# A Minibinder for Colicin-E5, Side Chain by Side Chain

Our target is Colicin-E5: MAEGKLNDELAKNKGKIPGLKIDQKIRGQMPERGWTEDDIKNTVSNGATGTSFDKRSPKKTPPDYLGRNDPATVYGSPGKYVVVNDRTGEVTQISDKTDPGWVDDSRIQWGNKNDQ

We start from this minibinder: SRRRVKALLAGMSTDERVAYLERQLRYLRRLMEQARGDPSLYARVERRYNMLRQAIRLYKDQGDEEYLEPYYEINDEIEEFAREVQ

Computed backbone of the complex, before any changes:
């Protein structure tokens, strides 16, 4: 009984990272930018490293198309980070780990920046 | 000036803004190549090229107009770079 419920729950969460929502856009970017689901999970599990925002326009928020205006948390390090909306759990941005010229999103405030 | 460029872009659709910014990016790329004989200037132009490339990418990806702010900062420098590479 309990094992069957666990297996059912895992099947329902197939293709999802616990506590995170990854839409088709981010899913499509992951292989091109050098991220697996395990990479994202491990990066988030290491704890927050900065803050940002999610202010996506309505056209960029399928399936609700409401737009966003939420604080977000950054996990990882320069050039190797993910951004997660604090309210919705959506992954809103992944860096391109294969691009040595990647410029971090200018809205990111890394944890150490607040000490200056 | 920053104000004039903001007014220009405000009159454009999203697609028109992207096309305009991509033309500016190609211009910066050409200036960067012209500057390769001057390592200090090359680095300054390359930095702005990378900043604009990223701003366009994020704007296209998220539709957030705050990603246009880097271009407003770069705009005043482009004509200066053009003079410096001559």
């Amino acid at each position: 009984m309990a094992e069957g419920k666990l297996n059912d729950e895992l099947a329902k969460n197939k293709g999802k990272i616990p506590g995170l929502k990854i839409d088709q856009k981010i899913r499509g970017q992951m292989p091109e930018r050098g991220w697996t689901e395990d990479d994202i999970k491990n990066t988030v599990s290491n704890g927050a490293t900065g803050t940002s925002f999610d202010k996506r326009s309505p056209k960029k928020t399928p399936p609700d198309y409401l737009g966003r205006n939420d604080p977000a948390t950054v996990y990882g390090s320069p050039g190797k980070y993910v951004v997660v909306n604090d309210r919705t759990g959506e992954v809103t941005q992944i860096s391109d780990k294969t691009d040595p010229g990647w410029v971090d999103d200018s809205r990111i405030q890394w944890g150490n920046k607040n000490d200056q | 000036s920053r104000r004039r460029v903001k007014a220009l872009l405000a009159g454009m659709s999203t697609d028109e803004r992207v096309a305009y910014l991509e033309r500016q990016l190609r211009y910066l790329r050409r200036l960067m190549e012209q500057a390769r004989g001057d390592p200090s200037l090359y680095a300054r132009v390359e930095r702005r090229y990378n900043m604009l490339r990223q701003a366009i990418r994020l704007y296209k990806d998220q539709g957030d107009e705050e990603y246009l702010e880097p271009y407003y900062e770069i705009n005043d420098e482009i004509e200066e770079f053009a003079r410096e590479v001559q």

Every structure and every change in binding described here is predicted; none is measured.

## Helix 3 and the loop after it

Round 1 makes Q54T/Q62S/P70I in the binder, and computed binding goes down sharply. In the starting design, Q54 hydrogen-bonds to the backbone of target V103, Q62 lies against target R56 and bonds to the backbone of target T92, and P70 has no lasting partner. Shorter side chains may miss those bonds, but the variant cannot be placed reliably, and we cannot single out one mutation.

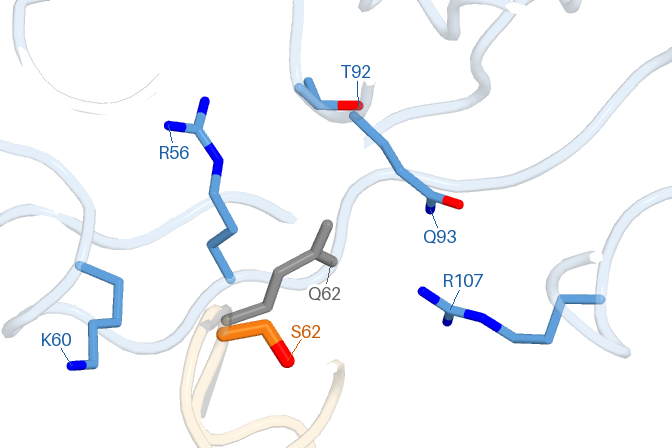
Q62S overlaid on the starting pose near target R56 and T92, with the old side chain gray, the new one orange and target residues blue. Only one of the repeated predictions is pictured each time, with dashes for its possible hydrogen bonds; the discussion ignores those that don't recur across predictions.

Round 2 tries Q54N/R57P/D64G, which is far inferior by the score. Binder R57 normally rests on target W102 and pairs with target D99, while binder D64 pairs with target R107. The variant's position is uncertain, but it gives up both charges and puts a proline in helix 3, and either could hurt.

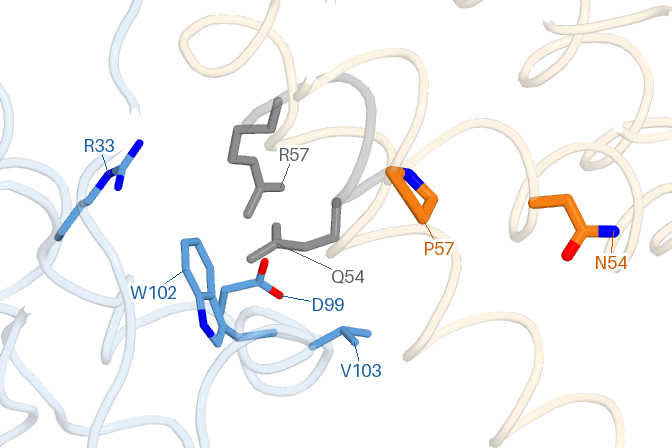
R57P and Q54N overlaid on the starting pose, with target R33, D99, W102 and V103.

In round 3 we take D64S alone, and computed binding goes down. This loop aspartate lies against target K55 and forms a salt bridge with target R107. Serine keeps only a hydrogen bond to R107, plausibly a weaker hold on this positive patch, although binder R57 picks up a salt bridge to target D96.

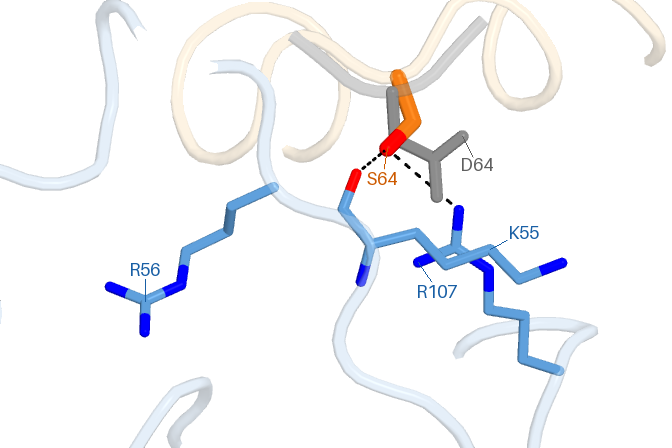
D64S beside target K55, R56 and R107.

Round 4 brings L58I, also inferior by the score. From helix 3, leucine nestles against target Q93 and D105, whereas isoleucine reaches only D105. The two are equal in size, so the likely issue is shape: isoleucine branches closer to the backbone.

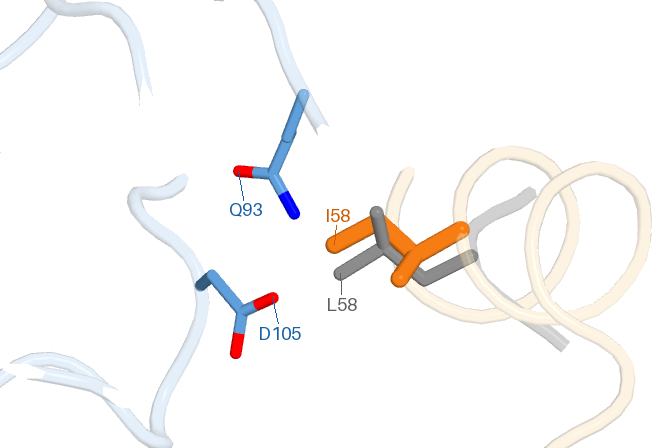
L58I with target Q93 and D105.

With L58P in round 5, computed binding goes down steeply. No dependable binding mode emerges. Proline lacks leucine's reach toward target Q93 and D105, and with no backbone NH, it probably also distorts the helix carrying most of the interface.

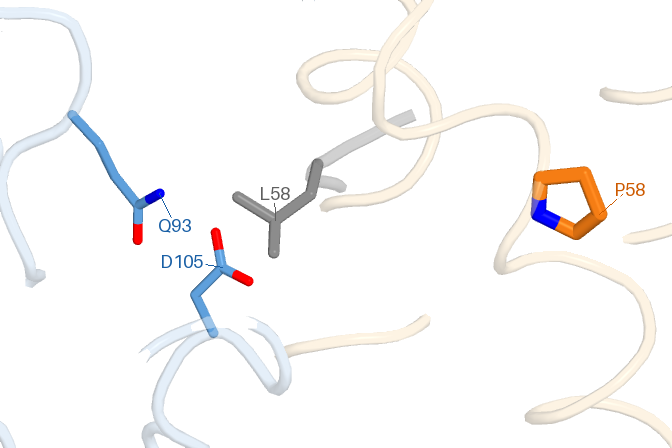
L58P overlaid on the starting pose, next to target Q93 and D105.

## Helix 3 and its neighbouring helices

Round 6 makes T14E, and computed binding goes up. In helix 2, threonine has no regular contact with the target. The longer glutamate reaches a hydrogen bond with target S57, and its charge may suit a loop that also holds target K59 and K60. We carry T14E forward in the working design.

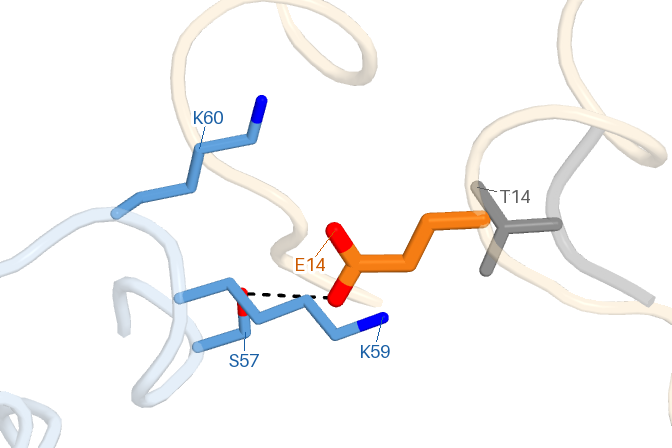
T14E with target S57, K59 and K60.

Round 7 adds L58T/D61Q/P70L, and the result is inferior by the score. Threonine only grazes target Q93 and D105, where leucine sits snugly. Glutamine keeps position 61's hydrogen bond to target Q29, but the backbone bond to target K25 goes, as does binder Q54's bond to target V103. Position 70 just brushes target S106 either way. Looser packing at 58 would fit round 4, though the mutations are not separated here.

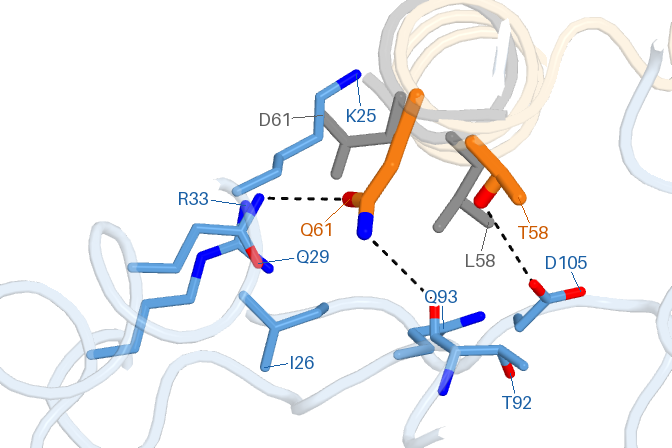
D61Q and L58T among target K25, Q29, R33, Q93 and D105.

Next, round 8 makes R3E/Q24R/M51R, which proves superior by the score. Binder positions 3 and 24, in helices 1 and 2, have no stable contact before or after. In helix 3, M51 skims target V103, and its replacement finds no steady partner. The contacts do not explain this gain. All three mutations join the working design.

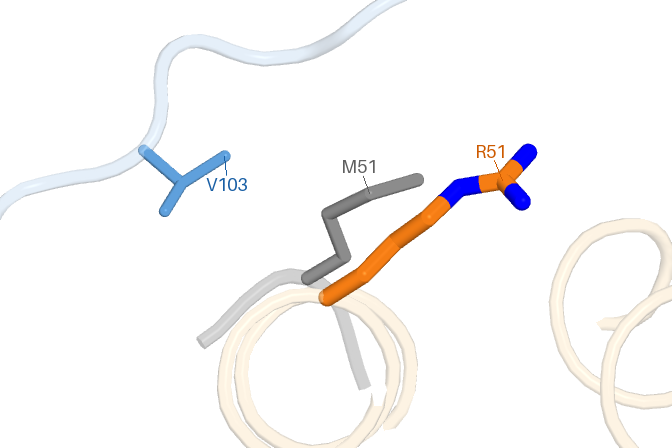
M51R near target V103.

In round 9, K60D leaves computed binding essentially unchanged. This helix 3 position hydrogen-bonds to the target's own K60 through the binder's backbone, and aspartate does the same. That is presumably why reversing the charge matters so little. We keep the lysine.

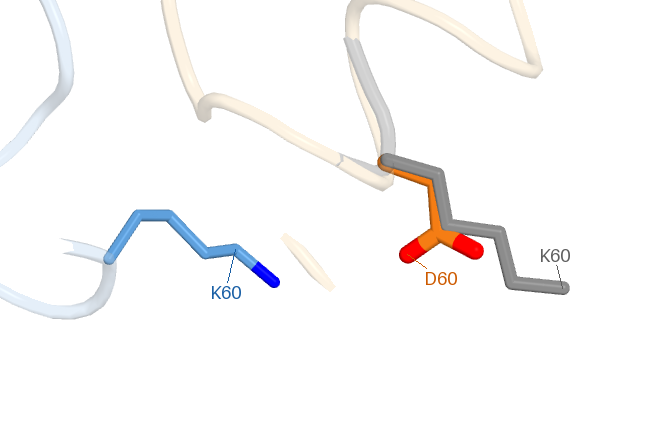
Binder K60D beside target K60.

## Helix 3, the loop and helix 4

Round 10 combines Q54T/D61A/D64S, and computed binding goes down a long way. Threonine preserves position 54's contacts with target W102 and V103. Alanine, however, gives up D61's hydrogen bonds to target K25 and Q29 and its salt bridge to target R33, while serine trades the salt bridge with target R107 for a hydrogen bond. Binder E14 and D15 also release target S57 and K59. The lost carboxylates are plausible culprits, and new contacts from binder N50 and R57 do not compensate.

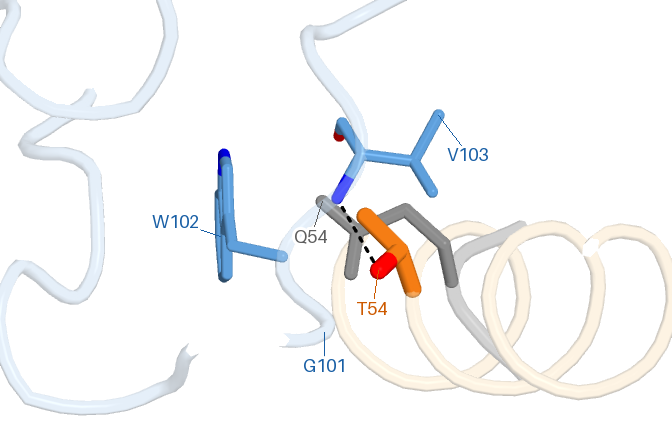
Q54T with target G101, W102 and V103.

Round 11 tests D61E/G63Y/Y67W, a set far inferior by the score. Glutamate still engages target Q29 and R33 but loses target K25. In the loop, tyrosine leans on target K59 and K60, where glycine makes little contact. In helix 4, tryptophan stays against target D105 but lacks Y67's hydrogen bonds to target D105 and R107, and binder L58 slips off D105 too. Added bulk seems a poor substitute for well-placed polar groups, though we cannot apportion the loss.

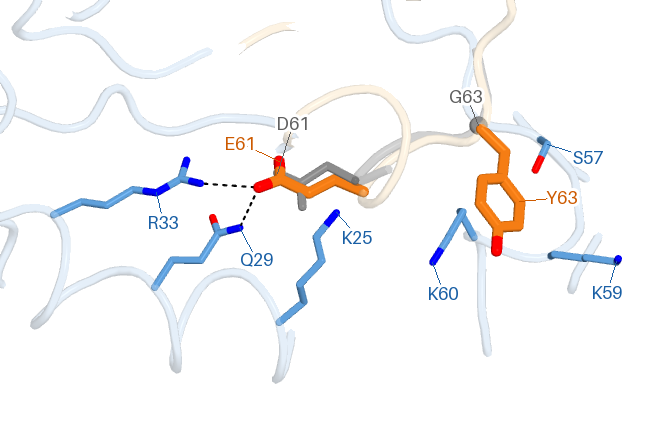
D61E and G63Y with target K25, Q29, R33, K59 and K60.

For round 12 we put D64S into the current working design, and computed binding goes down. This time serine stays against target K55. The only contact to change is with target R107, from salt bridge to hydrogen bond, suggesting that the charge helps in this setting.

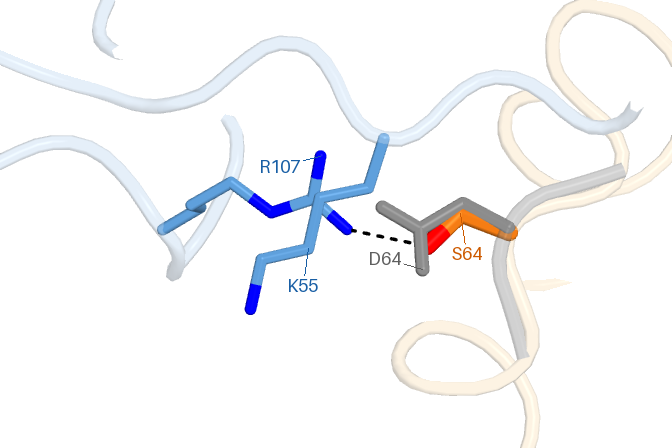
D64S with target K55 and R107.

Round 13 makes Q54S, and computed binding goes up. Serine keeps both the hydrogen bond to the backbone of target V103 and the packing against that residue, while letting go of target W102. Around it, binder N50, R51 and R57 settle onto target G101, V103 and D96, respectively. Perhaps the smaller side chain lets helix 3 sit closer. That appears to outweigh losing the contacts of binder E14, D15 and D64 with target S57, K59 and K55. Q54S enters the working design.

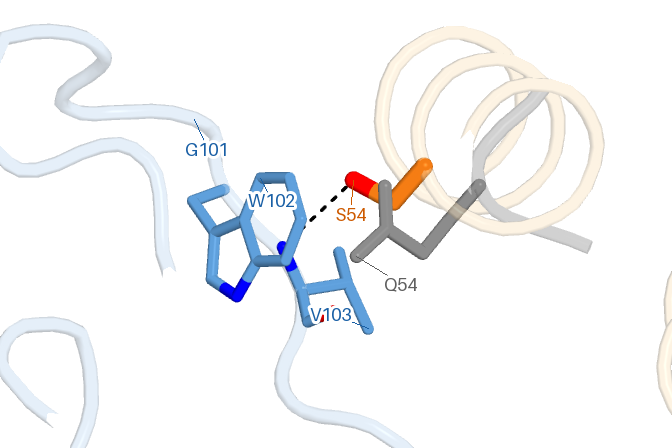
Q54S beside target G101, W102 and V103.

In round 14, R2Y/Y27R/Q62T comes out inferior by the score. Binder positions 2 and 27 make no lasting contact in either form. At the end of helix 3, threonine still meets target R56 and S57 but lacks glutamine's bond to the backbone of target T92, and binder D61 loses its bond to target K25. Shorter reach at 62 is a reasonable suspect, though untested alone.

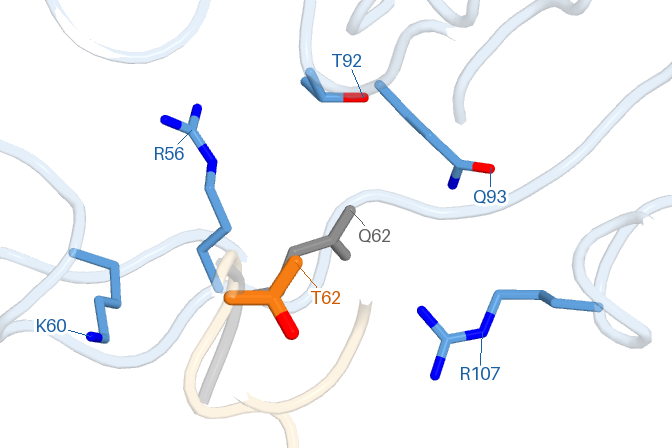
Q62T with target R56, K60, T92 and Q93.

Round 15 tries Y67K, and computed binding goes down heavily. The tyrosine lies against target D105 and R107 and hydrogen-bonds to both. With lysine, no trustworthy complex is predicted. It could in principle pair with the aspartate, but it has no ring and would probably be repelled by the arginine.

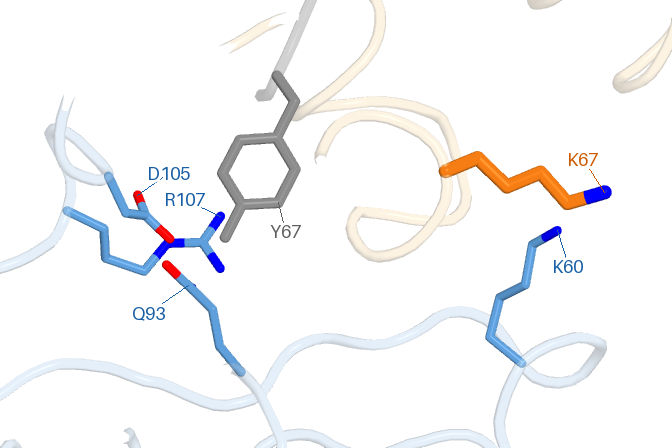
Y67K overlaid on the working design's pose, near target D105 and R107.

## Binder positions 54 and 64

Round 16 applies D64S alongside S54, and computed binding holds about level. Serine exchanges the salt bridge for a hydrogen bond to target R107, and now also bonds to the backbone of target K55. That extra bond may offset the missing charge, even as binder R51 leaves target V103 and binder Q62 loses its bond to target T92. So a mutation's cost can depend on its surroundings. The working design keeps D64.

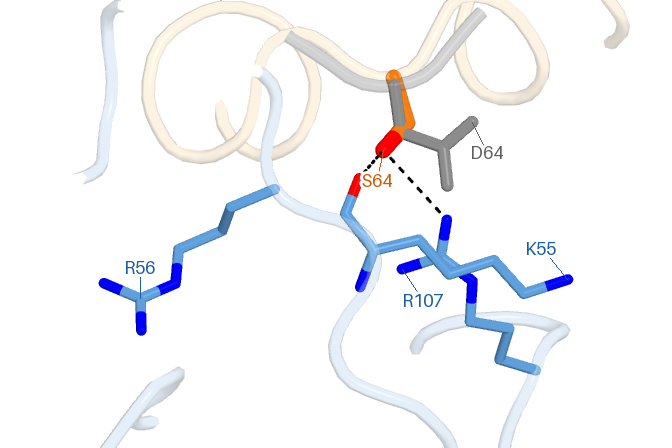
D64S near target K55, R56 and R107.

S54E, in round 17, is inferior by the score. Glutamate touches target V103 but makes no bond to its backbone, possibly because, unlike serine, threonine or glutamine, its charged side chain cannot donate a hydrogen bond. Binder E14, D15 and D64 regain their earlier contacts, but binder N50, R51 and R53 lose theirs with target G101, V103 and D99.

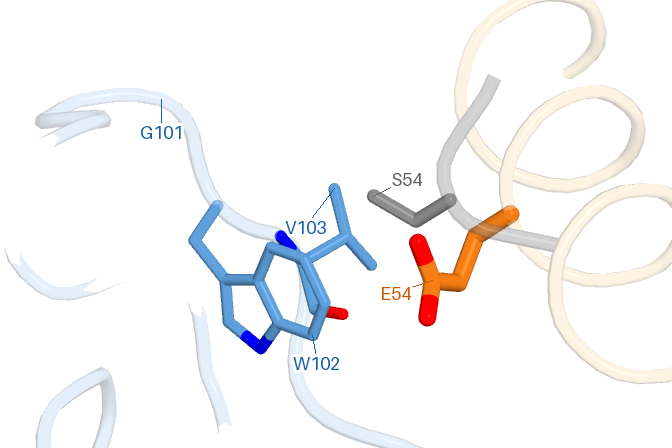
S54E with target G101, W102 and V103.

Round 18 makes S54L, and computed binding goes down. Leucine spreads across target W102, V103 and D104 but cannot make serine's hydrogen bond. Binder R51 comes off target V103, and binder R57 stops packing against target D96 and W102. More contact at one position appears to come at its neighbours' expense.

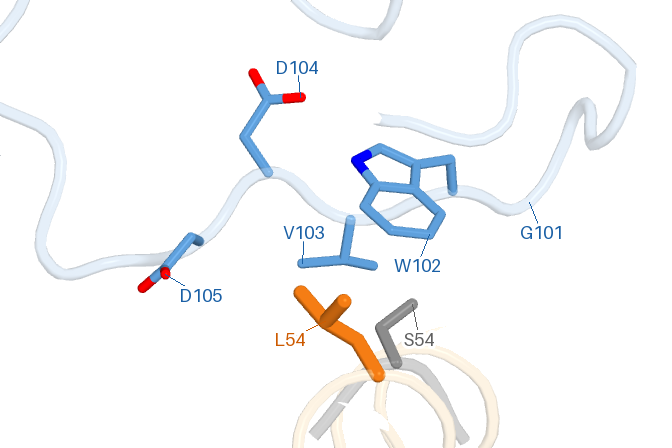
S54L beside target W102, V103 and D104.

Round 19 gives us D64Y, which is inferior by the score. The ring rests against target K55 and R107, but the salt bridge disappears, along with binder Y67's hydrogen bond to that arginine. Packing alone seems unable to replace the polar contacts here.

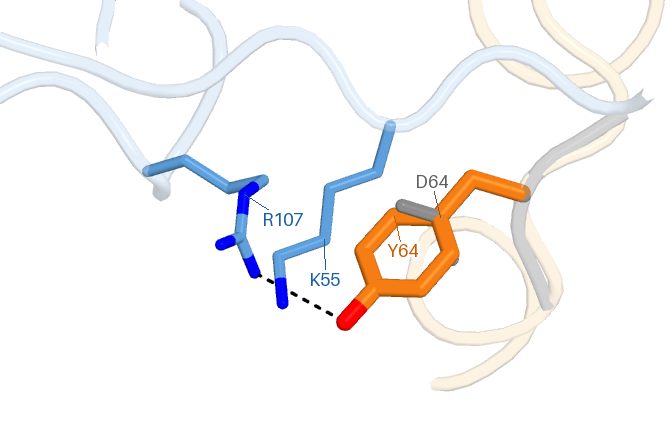
D64Y with target K55 and R107.

## The whole interface

The best design overall comes from round 13. It carries R3E/T14E/Q24R/M51R/Q54S, its computed binding is far above the start's, and its interface is predicted with confidence.

Here is its sequence: SRERVKALLAGMSEDERVAYLERRLRYLRRLMEQARGDPSLYARVERRYNRLRSAIRLYKDQGDEEYLEPYYEINDEIEEFAREVQ

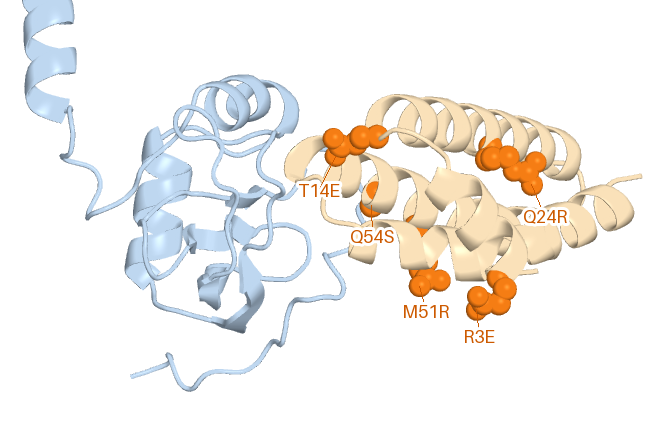
The whole final complex, with the target pale blue, the binder pale orange and side chains that differ from the start as orange spheres.

So what does Colicin-E5 want from a binder? The predictions favor an intact helix 3 with a largely polar face. At binder position 54 they prefer serine, small and able to hydrogen-bond to the backbone of target V103. At 58 they prefer leucine, fitted against target Q93, W102 and D105. The best design also keeps R53 and R57 opposite target D99, D61 among target K25, Q29 and R33, and Q62 reaching the backbone of target T92, although none of these is tested alone.

Beyond that helix, the predictions favor tyrosine at binder position 67, offering both ring and hydroxyl to target D105 and R107. Binder D64 and E66 pair with the same arginine, and aspartate is the safest choice at 64, where serine matches it in only one setting.

They argue against proline in helix 3, isoleucine at 58, glutamate or leucine at 54, tyrosine at 64 and lysine at 67. On this surface, extra bulk is predicted to be a poor trade for a well-placed hydrogen bond or salt bridge.